Mutating an antibody Fv against phage tail protein X

The target was phage tail protein X: MRRVRSIAGDSVNLLLYRELECCDDASEQALWLLNPGLAEWGPVLPAGVWVALPEVDLKPVAPAPVSAWD

The starting Fv, with its heavy-chain and light-chain variable domains, was: VH: EVQLVESGGGLVQPGRSLRLSCTASGFTLKNTLMSWVRQAPGKGLEWVAEIILVGVFYHTEYAESVKGRFTISRDDSKSIVYLQMNSLRTEDTALYYCTRTEPLHIPETGILTFYMDVWGKGTTVTVSS VL: DIQMTQSPSSVSASVGDRVTITCRASQSIDYNLNWYQQKPGKAPKLLIYAANRLQSGVPSRFSGSGSGTDFTLTISSLQPEDFASYFCQQDESDRYTFGGGTKVEME

Co-folded model of the target and the binder:
């Protein structure tokens, strides 16, 4: 799972835009779920905080549960 | 009462395939990072693979020793995680644990930790000619 | 991958002893170090995460210290239930690695 360090003044939206070139609601929601406890920093991050990125996969999972990668 | 129960282990010849299952109960598998960790007889622990599915986002990663041969997958509706093991080798002989991995931010240091807080009892895979 | 060198491989000790186990990483891993206990025939159990934070329900006689490359697990006064194997694990990289383990056994 790709991880990046914040720079001073980052928000999660700025991180998403800079690193993944997107900041839609789905990506932001995924970021919060991947990073429990990140919200304790507040809306603006200091420098040097590690953040796991919700990279968009090439093969989205269908609602019906099948092993898409078999 | 959170539980993980592995199944599907057995004795197989080198070059064959085997599929392990991990049934989760006491928590929702959705949005949870899950891993496989193995322990060869009389040896230490080796992380094998991880998977997370959050909305349309999914992520998998593999140890170099199994990359290209093993595939981790999940069925959230059945609360099951799978490990498909192809082209098995004698060095894949181990007790295979299913684990729940928790990501957590540590405010004091700024680190992101990933610790395995729930373990199953394991299922044994023996690869022998 | 980051190599984790754990020592000693085994230690013989008595109830009441202070036991110290060390773990060395091949490169700096900051505080990204976890400790697990494994009793014979059982799965590992998390003791300490982030080098020095005690997991809920773990007795206060267990403590962790260190950062960077050198880490220590200490049992201040060994109890009968503490005879087990102990493993360190780094989570700094995408591919977690474990130390080779330390078996603590009755003298």
């Amino acid at each position: 799972m790709r991880r990046v360090r914040s720079i001073a003044g980052d928000s999660v939206n700025l991180l998403l835009y800079r690193e993944l070139e997107c900041c839609d609601d789905a990506s932001e929601q995924a970021l919060w779920l991947l990073n429990p406890g990140l919200a304790e920093w507040g809306p603006v991050l200091p420098a040097g905080v590690w953040v796991a990125l919700p990279e968009v996969d090439l093969k989205p999972v269908a609602p019906a549960p099948v092993s898409a990668w078999d | 009462e959170v539980q993980l129960v592995e199944s599907g282990g057995g004795l197989v010849q080198p070059g064959r395939s085997l599929r392990l299952s991990c049934t989760a109960s006491g928590f929702t598998l959705k949005n949870t990072l899950m891993s496989w960790v193995r322990q060869a007889p009389g040896k230490g622990l080796e992380w094998v693979a991880e998977i997370i599915l959050v909305g349309v986002f999914y992520h998998t990663e593999y140890a170099e020793s199994v990359k290209g041969r093993f595939t981790i997958s999940r069925d959230d509706s059945k609360s099951i995680v799978y490990l498909q093991m192809n082209s098995l080798r004698t060095e894949d002989t181990a007790l295979y644990y299913c684990t729940r991995t928790e990501p957590l931010h540590i405010p004091e240091t700024g680190i992101l930790t990933f610790y395995m807080d729930v373990w199953g009892k394991g299922t044994t895979v023996t690869v022998s000619s | 991958d980051i190599q984790m060198t754990q020592s000693p491989s085994s230690v013989s000790a008595s109830v009441g002893d202070r036991v110290t186990i060390t773990c060395r990483a091949s490169q700096s891993i900051d505080y990204n170090l976890n400790w697990y206990q494994q009793k014979p025939g059982k799965a590992p159990k998390l003791l300490i995460y982030a080098a020095n934070r005690l997991q809920s329900g773990v007795p206060s006689r267990f403590s962790g210290s260190g950062s960077g490359t050198d880490f220590t697990l200490t049992i201040s006064s060994l109890q009968p239930e503490d005879f087990a194997s102990y493993f360190c694990q780094q989570d700094e990289s995408d591919r977690y690695t474990f130390g080779g383990g330390t078996k603590v056994e009755m003298e």

Numbering is sequential along each chain, so it won't match standard antibody schemes. All structures and binding effects here came from computer prediction, and none was measured in a lab.

The site included the target's helical residues Ala30, Leu33 and Leu34, the stretch from Asn35 to Trp41, a strand carrying Trp50 and Ala52, the loop at Pro54 and Glu55, and the N-terminal Met1 and Arg3. In the starting model, CDR-H1 and CDR-H2 covered the helical patch, CDR-H3 lay against the Asn35 loop and the strand, and CDR-L3 met the N-terminus.

The first step was heavy-chain I52V, and the takeaway was that predicted binding deteriorated. Ile52, in CDR-H2, had rested against target Leu34, and the variant could not be placed reliably. Valine is one carbon shorter, so it may have fallen short of that hydrophobic partner.

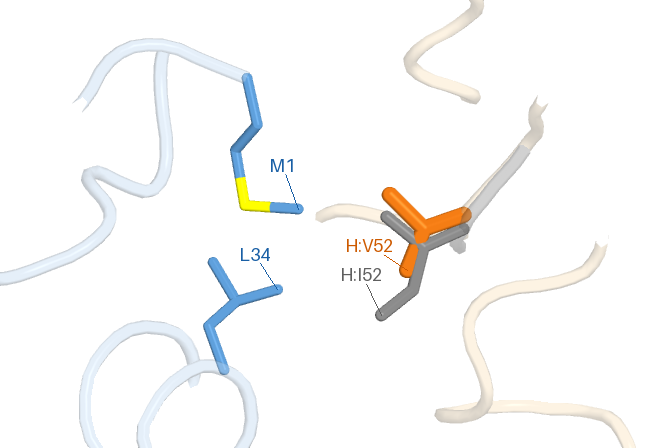
Heavy-chain I52V laid onto the earlier pose, with the old side chain in gray, the new one in orange, and target Met1 and Leu34 in blue. Throughout, dashed lines are the polar contacts of just the one model drawn; the text goes by what most predictions agree on, which may be fewer bonds.

With heavy-chain E50M/H59V, the Fv was predicted to rank below the best design so far. In CDR-H2, His59 had hydrogen-bonded to the backbone of target Met1, while Glu50 had no consistent contact. The new pose was uncertain. Valine's side chain cannot make that bond, though either mutation could have been responsible.

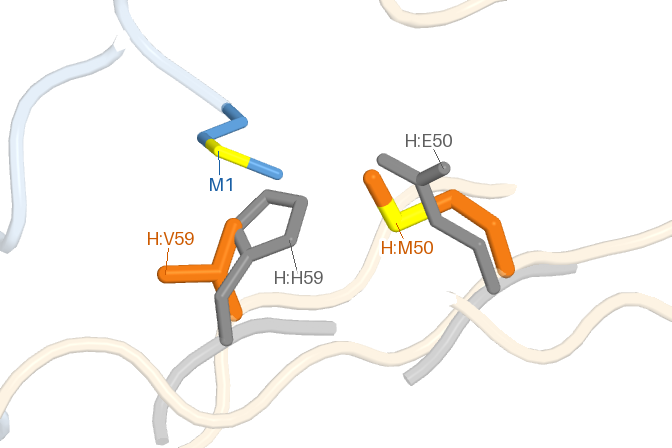
Heavy-chain E50M/H59V overlaid on the earlier pose, beside target Met1.

The heavy-chain L53F/H59L variant's modelled grip was looser than before. Leu53, also in CDR-H2, had no regular partner on the target, and no dependable pose emerged. This step again swapped His59 for a side chain unable to hydrogen-bond to target Met1, which suggests a shared cause, but the bulkier Phe53 could also have mattered.

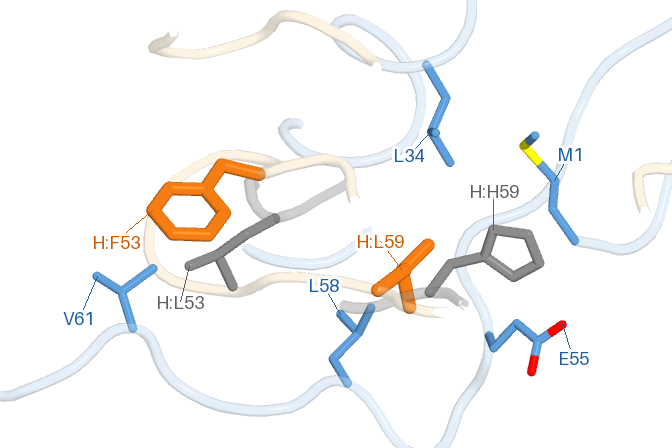
Heavy-chain L53F/H59L with target Met1, Leu34, Glu55, Leu58 and Val61.

Let's talk about heavy-chain F57M/G110H. It hurt predicted binding. Phe57 in CDR-H2 had lain against target Leu34, Pro54 and Glu55, and Gly110 in CDR-H3 had shared a backbone hydrogen bond with target Trp50. One mutation traded a ring for a flexible chain and the other added a ring, but without a trustworthy pose their effects could not be traced.

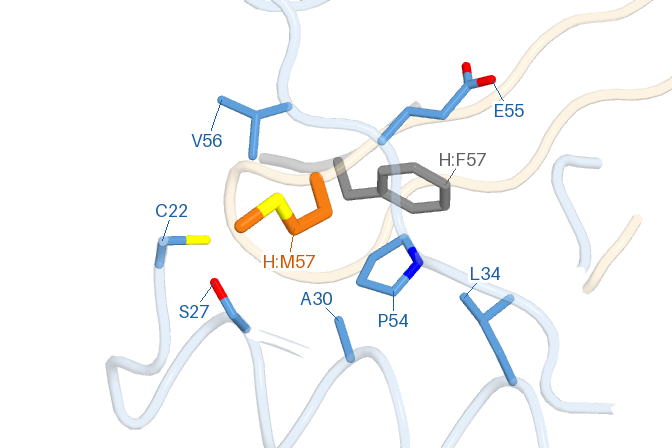
Heavy-chain F57M among target residues including Ala30, Leu34, Pro54 and Glu55.

The takeaway for light-chain D94Y was that computed binding weakened. Asp94 in CDR-L3 had touched target Met1 and formed a salt bridge with target Arg3. The variant's placement was unclear, but tyrosine removes the negative charge and adds bulk, either of which could be costly beside that arginine.

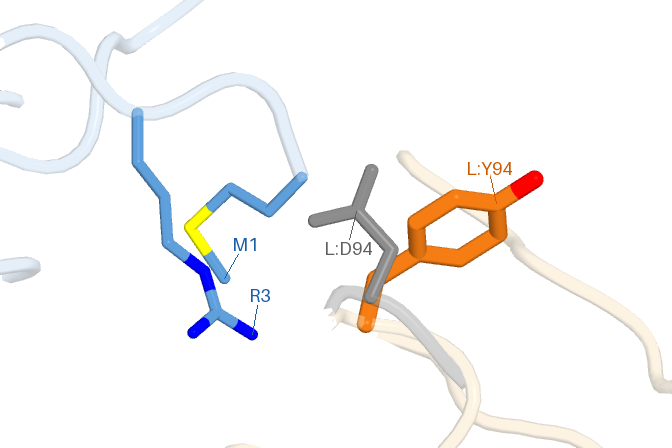
Light-chain D94Y superimposed on the earlier pose, with target Met1 and Arg3.

With heavy-chain P107Q, the Fv was expected to bind less well than the best design so far. Pro107 in CDR-H3 had only grazed target Glu40 and Trp41, and the model did not settle on a pose for the variant. A polar amide may have offered little to the tryptophan's ring in return for giving up proline's rigidity.

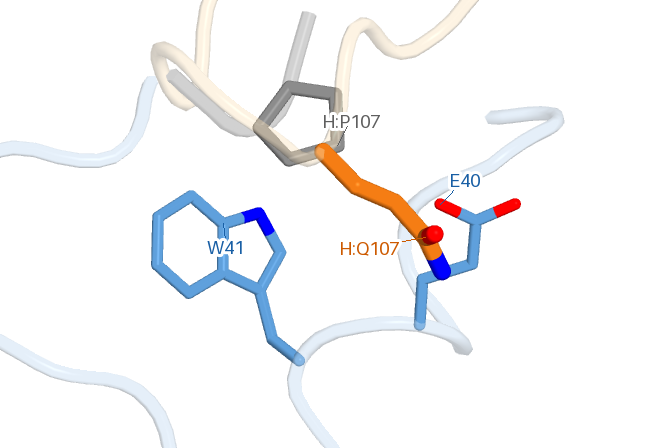
Heavy-chain P107Q laid onto the earlier pose, near target Glu40 and Trp41.

The heavy-chain L112W variant's predicted hold was looser than before. Leu112 in CDR-H3 had nestled against Trp50 and Ala52 on the target's strand. Tryptophan is hydrophobic too but much larger, so crowding is plausible, although there was no reliable pose to confirm it.

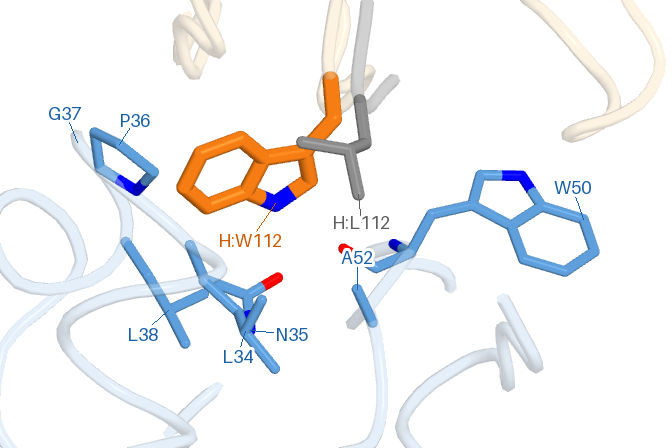
Heavy-chain L112W overlaid on the earlier pose, with target Leu34 through Leu38, Trp50 and Ala52.

Next, consider light-chain Y96W. It hurt modelled binding. Tyr96 in CDR-L3 had only brushed target Arg3, and the variant's geometry was uncertain. The mutation enlarged the ring and removed a hydroxyl, but so faint a contact doesn't explain the loss.

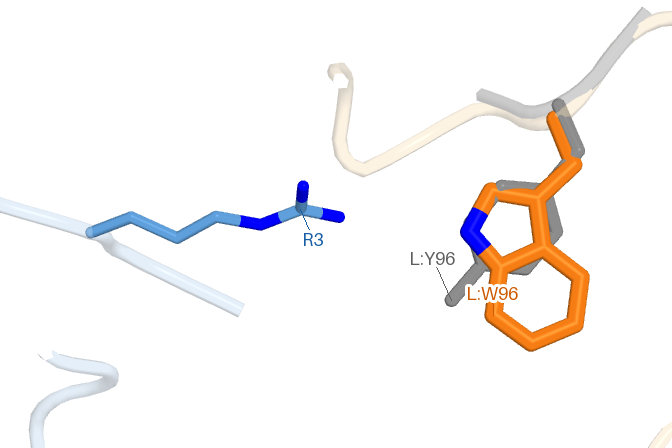
Light-chain Y96W superimposed on the earlier pose, beside target Arg3.

The takeaway for heavy-chain P107I was that predicted binding improved. Where proline had just reached target Glu40 and Trp41, isoleucine packed against both, and heavy-chain His105 also gained contact with that tryptophan. Given how glutamine fared, the benefit probably came from putting a nonpolar side chain against the ring. P107I was carried forward as the best design so far.

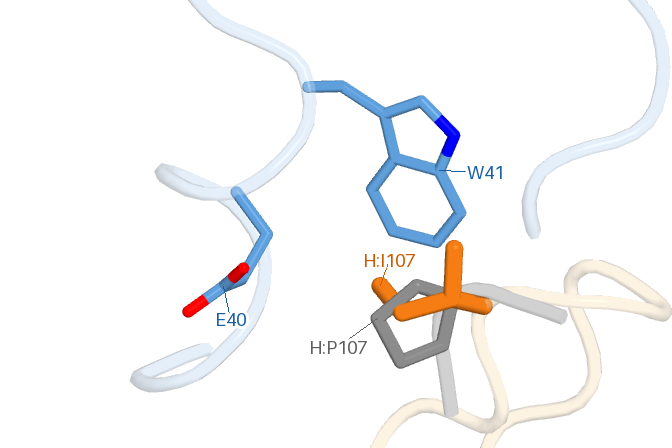
Heavy-chain P107I with target Glu40 and Trp41.

With heavy-chain N31L added, the Fv was predicted to rank far below the best design so far. Asn31 in CDR-H1 had leaned on target Leu33, and the variant yielded no convincing pose. Leucine would seem a natural partner for another leucine, so that contact doesn't account for the drop.

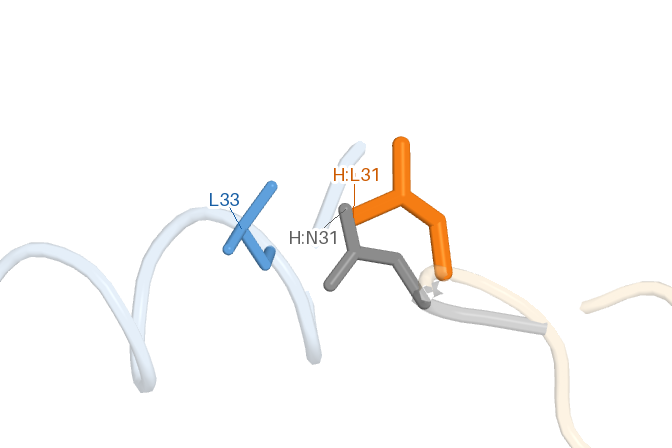
Heavy-chain N31L laid onto the earlier pose, next to target Leu33.

The heavy-chain L112V variant's computed grip was much looser than before. In the best design so far, Leu112 sat against target Ala52, whereas the variant could not be positioned with confidence. Alanine projects very little from the strand, so the shorter valine may have been unable to reach it.

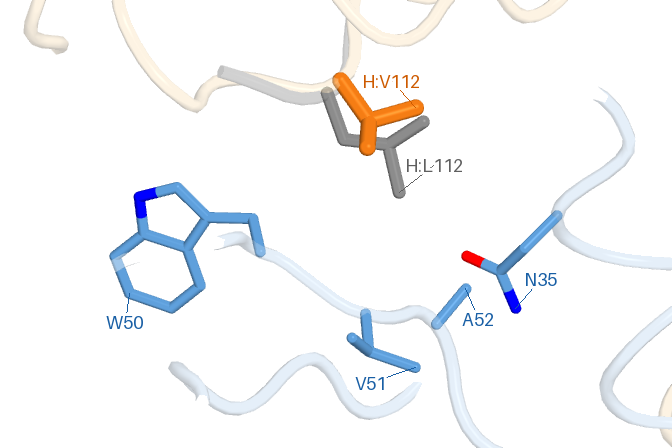
Heavy-chain L112V overlaid on the earlier pose, with target Asn35, Trp50, Val51 and Ala52.

Let's turn to heavy-chain F57I/Y58L. It helped predicted binding. By this point Phe57 lay across target Ala26, Ser27, Ala30, Pro54, Glu55 and Val56, and Ile57 kept Ala26, Ala30, Pro54 and Glu55. Heavy-chain position 58 skimmed target Glu55 both before and after, while heavy-chain His105 lost contact with target Leu38. A compact aliphatic side chain may have suited the alanine and proline surface better despite covering less of it, but neither mutation was tested alone. Both were carried forward alongside P107I.

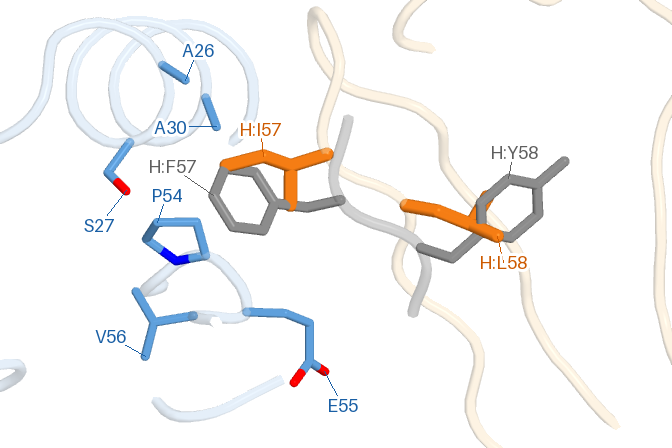
Heavy-chain F57I/Y58L with target Ala26, Ser27, Ala30, Pro54, Glu55 and Val56.

For heavy-chain L112F/F114I, the takeaway was that modelled binding deteriorated sharply. In CDR-H3, Phe112 kept leucine's contacts with target Trp50 and Ala52 and added packing and a backbone hydrogen bond with target Arg3. Ile114 still touched that arginine but lost phenylalanine's contact with target Met1.

The changes spread further. Heavy-chain Glu50 gained a hydrogen bond to the target's Met1 backbone as light-chain Asp94 lost one, and light-chain Asp91 formed a salt bridge with target Arg3. Heavy-chain His105 gained a hydrogen bond to target Asn35 but left Trp41, and heavy-chain Pro103 came away from target Pro36. The lost nonpolar packing may have outweighed the new polar contacts, though neither mutation can be singled out.

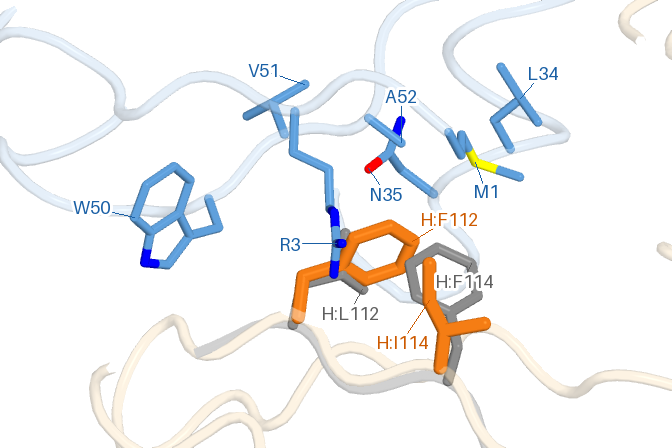
Heavy-chain L112F/F114I among target residues including Met1, Arg3, Trp50 and Ala52.

With heavy-chain G110S and light-chain D91N together, predicted binding fell far below that of the best design so far. Gly110 had hydrogen-bonded to target Trp50, and Asp91 to target Arg3, and the variant gave no clear pose. Both bonds involved backbone atoms and could in principle survive a side-chain swap, so they leave the result unexplained.

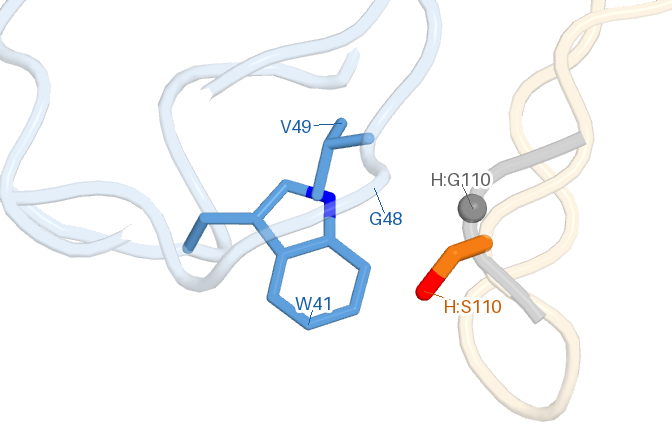
Heavy-chain G110S with target Trp41, Gly48 and Val49.

The heavy-chain I107S variant's expected grip was looser than before. Serine gave up isoleucine's packing against target Glu40 and only grazed Trp41, while heavy-chain His105 shifted from target Trp41 to Leu38. This supported the idea that position 107 benefits from a sizeable nonpolar side chain.

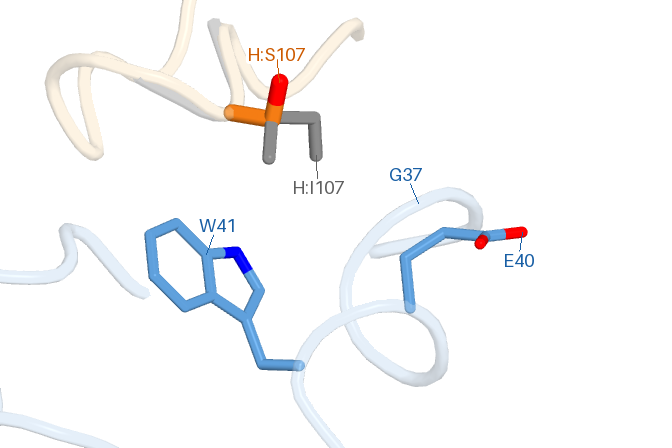
Heavy-chain I107S with target Gly37, Glu40 and Trp41.

Now take heavy-chain I106E. It hurt computed binding. Ile106 in CDR-H3 had made glancing contact with target Trp41, and glutamate found no steady partner. That small change explains little, although an added negative charge might be unwelcome on a loop that passes target Glu40.

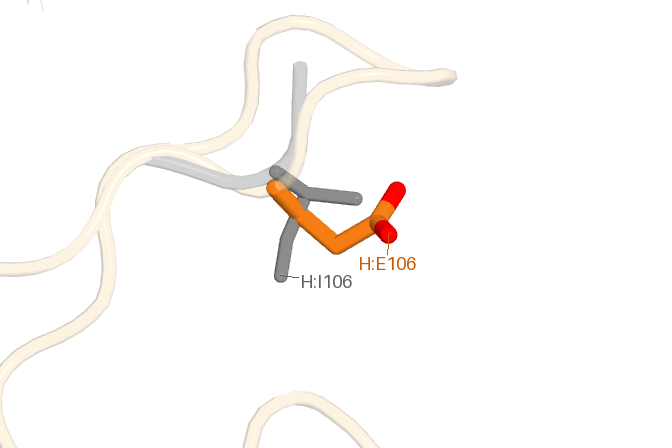
Heavy-chain I106E, with no target residue near enough to be drawn.

The takeaway for heavy-chain N31M was that predicted binding deteriorated greatly. Asn31 had been in contact with target Leu33, and the methionine variant had no reliable placement. Since branched leucine and flexible methionine both fared badly, asparagine's small size or polarity may matter to CDR-H1 in a way the contact doesn't reveal.

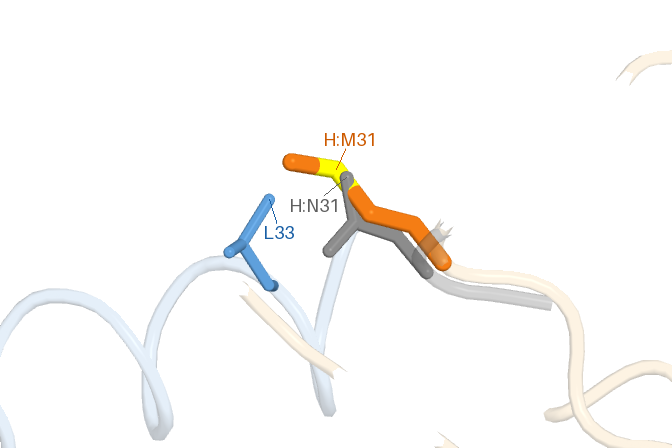
Heavy-chain N31M superimposed on the earlier pose, beside target Leu33.

With heavy-chain G110V, the Fv was predicted to rank above the best design so far. Glycine's backbone hydrogen bond to target Trp50 gave way to valine packing against target Trp41 and Val49. Heavy-chain Leu104 picked up target Pro36, and heavy-chain His105 gained a hydrogen bond to target Asn35 while losing its Trp41 contact and its bond to the Trp50 backbone. Heavy-chain Glu50 replaced light-chain Asp94 in bonding to the target's Met1 backbone. Covering a hydrophobic patch apparently repaid the lost bonds, and the mutation was kept.

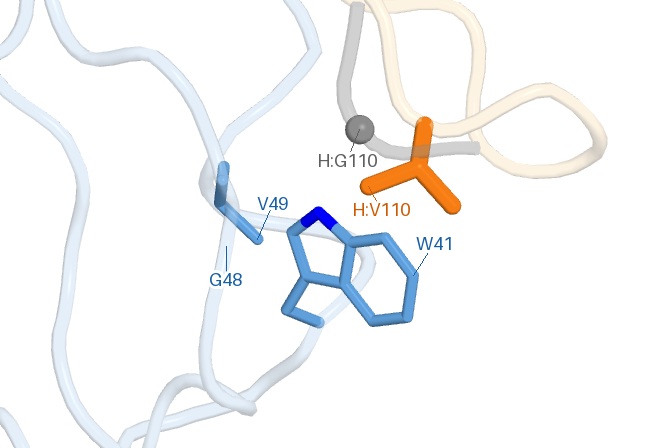
Heavy-chain G110V with target Trp41, Gly48 and Val49.

The best design overall carried heavy-chain F57I/Y58L/P107I/G110V and was predicted to bind far better than the start. Its sequence was: VH: EVQLVESGGGLVQPGRSLRLSCTASGFTLKNTLMSWVRQAPGKGLEWVAEIILVGVILHTEYAESVKGRFTISRDDSKSIVYLQMNSLRTEDTALYYCTRTEPLHIIETVILTFYMDVWGKGTTVTVSS VL: DIQMTQSPSSVSASVGDRVTITCRASQSIDYNLNWYQQKPGKAPKLLIYAANRLQSGVPSRFSGSGSGTDFTLTISSLQPEDFASYFCQQDESDRYTFGGGTKVEME

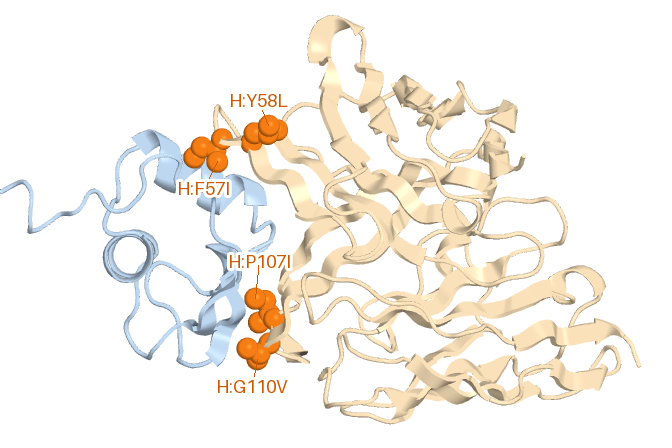
The whole final complex, with the target in pale blue, the Fv in pale orange, and side chains that differ from the start as orange spheres.

So what did this target want? The predictions favored branched nonpolar side chains around target Trp41, with isoleucine at heavy-chain 107 and valine at 110 each supported by a single mutation. They also favored the heavy-chain Ile57 and Leu58 pair, with Ile57 against target Pro54 and Glu55. Size seemed to matter at heavy-chain Ile52, against target Leu34, and at heavy-chain Leu112, against target Ala52. In the final model, polar contacts came from heavy-chain His105 at the target's Asn35 loop, heavy-chain Glu50 and His59 at target Met1 and Glu55, and the backbone of light-chain residues 91 to 93 at target Arg3, where heavy-chain Phe114 also packed.

The predictions favored keeping heavy-chain Asn31 and Ile106 and light-chain Asp94 and Tyr96, and, less certainly, heavy-chain His59, which was only changed in pairs. On the heavy chain, they argued against larger hydrophobic residues at 31, a shorter side chain at 52, polar residues at 107, and either shrinking or enlarging Leu112.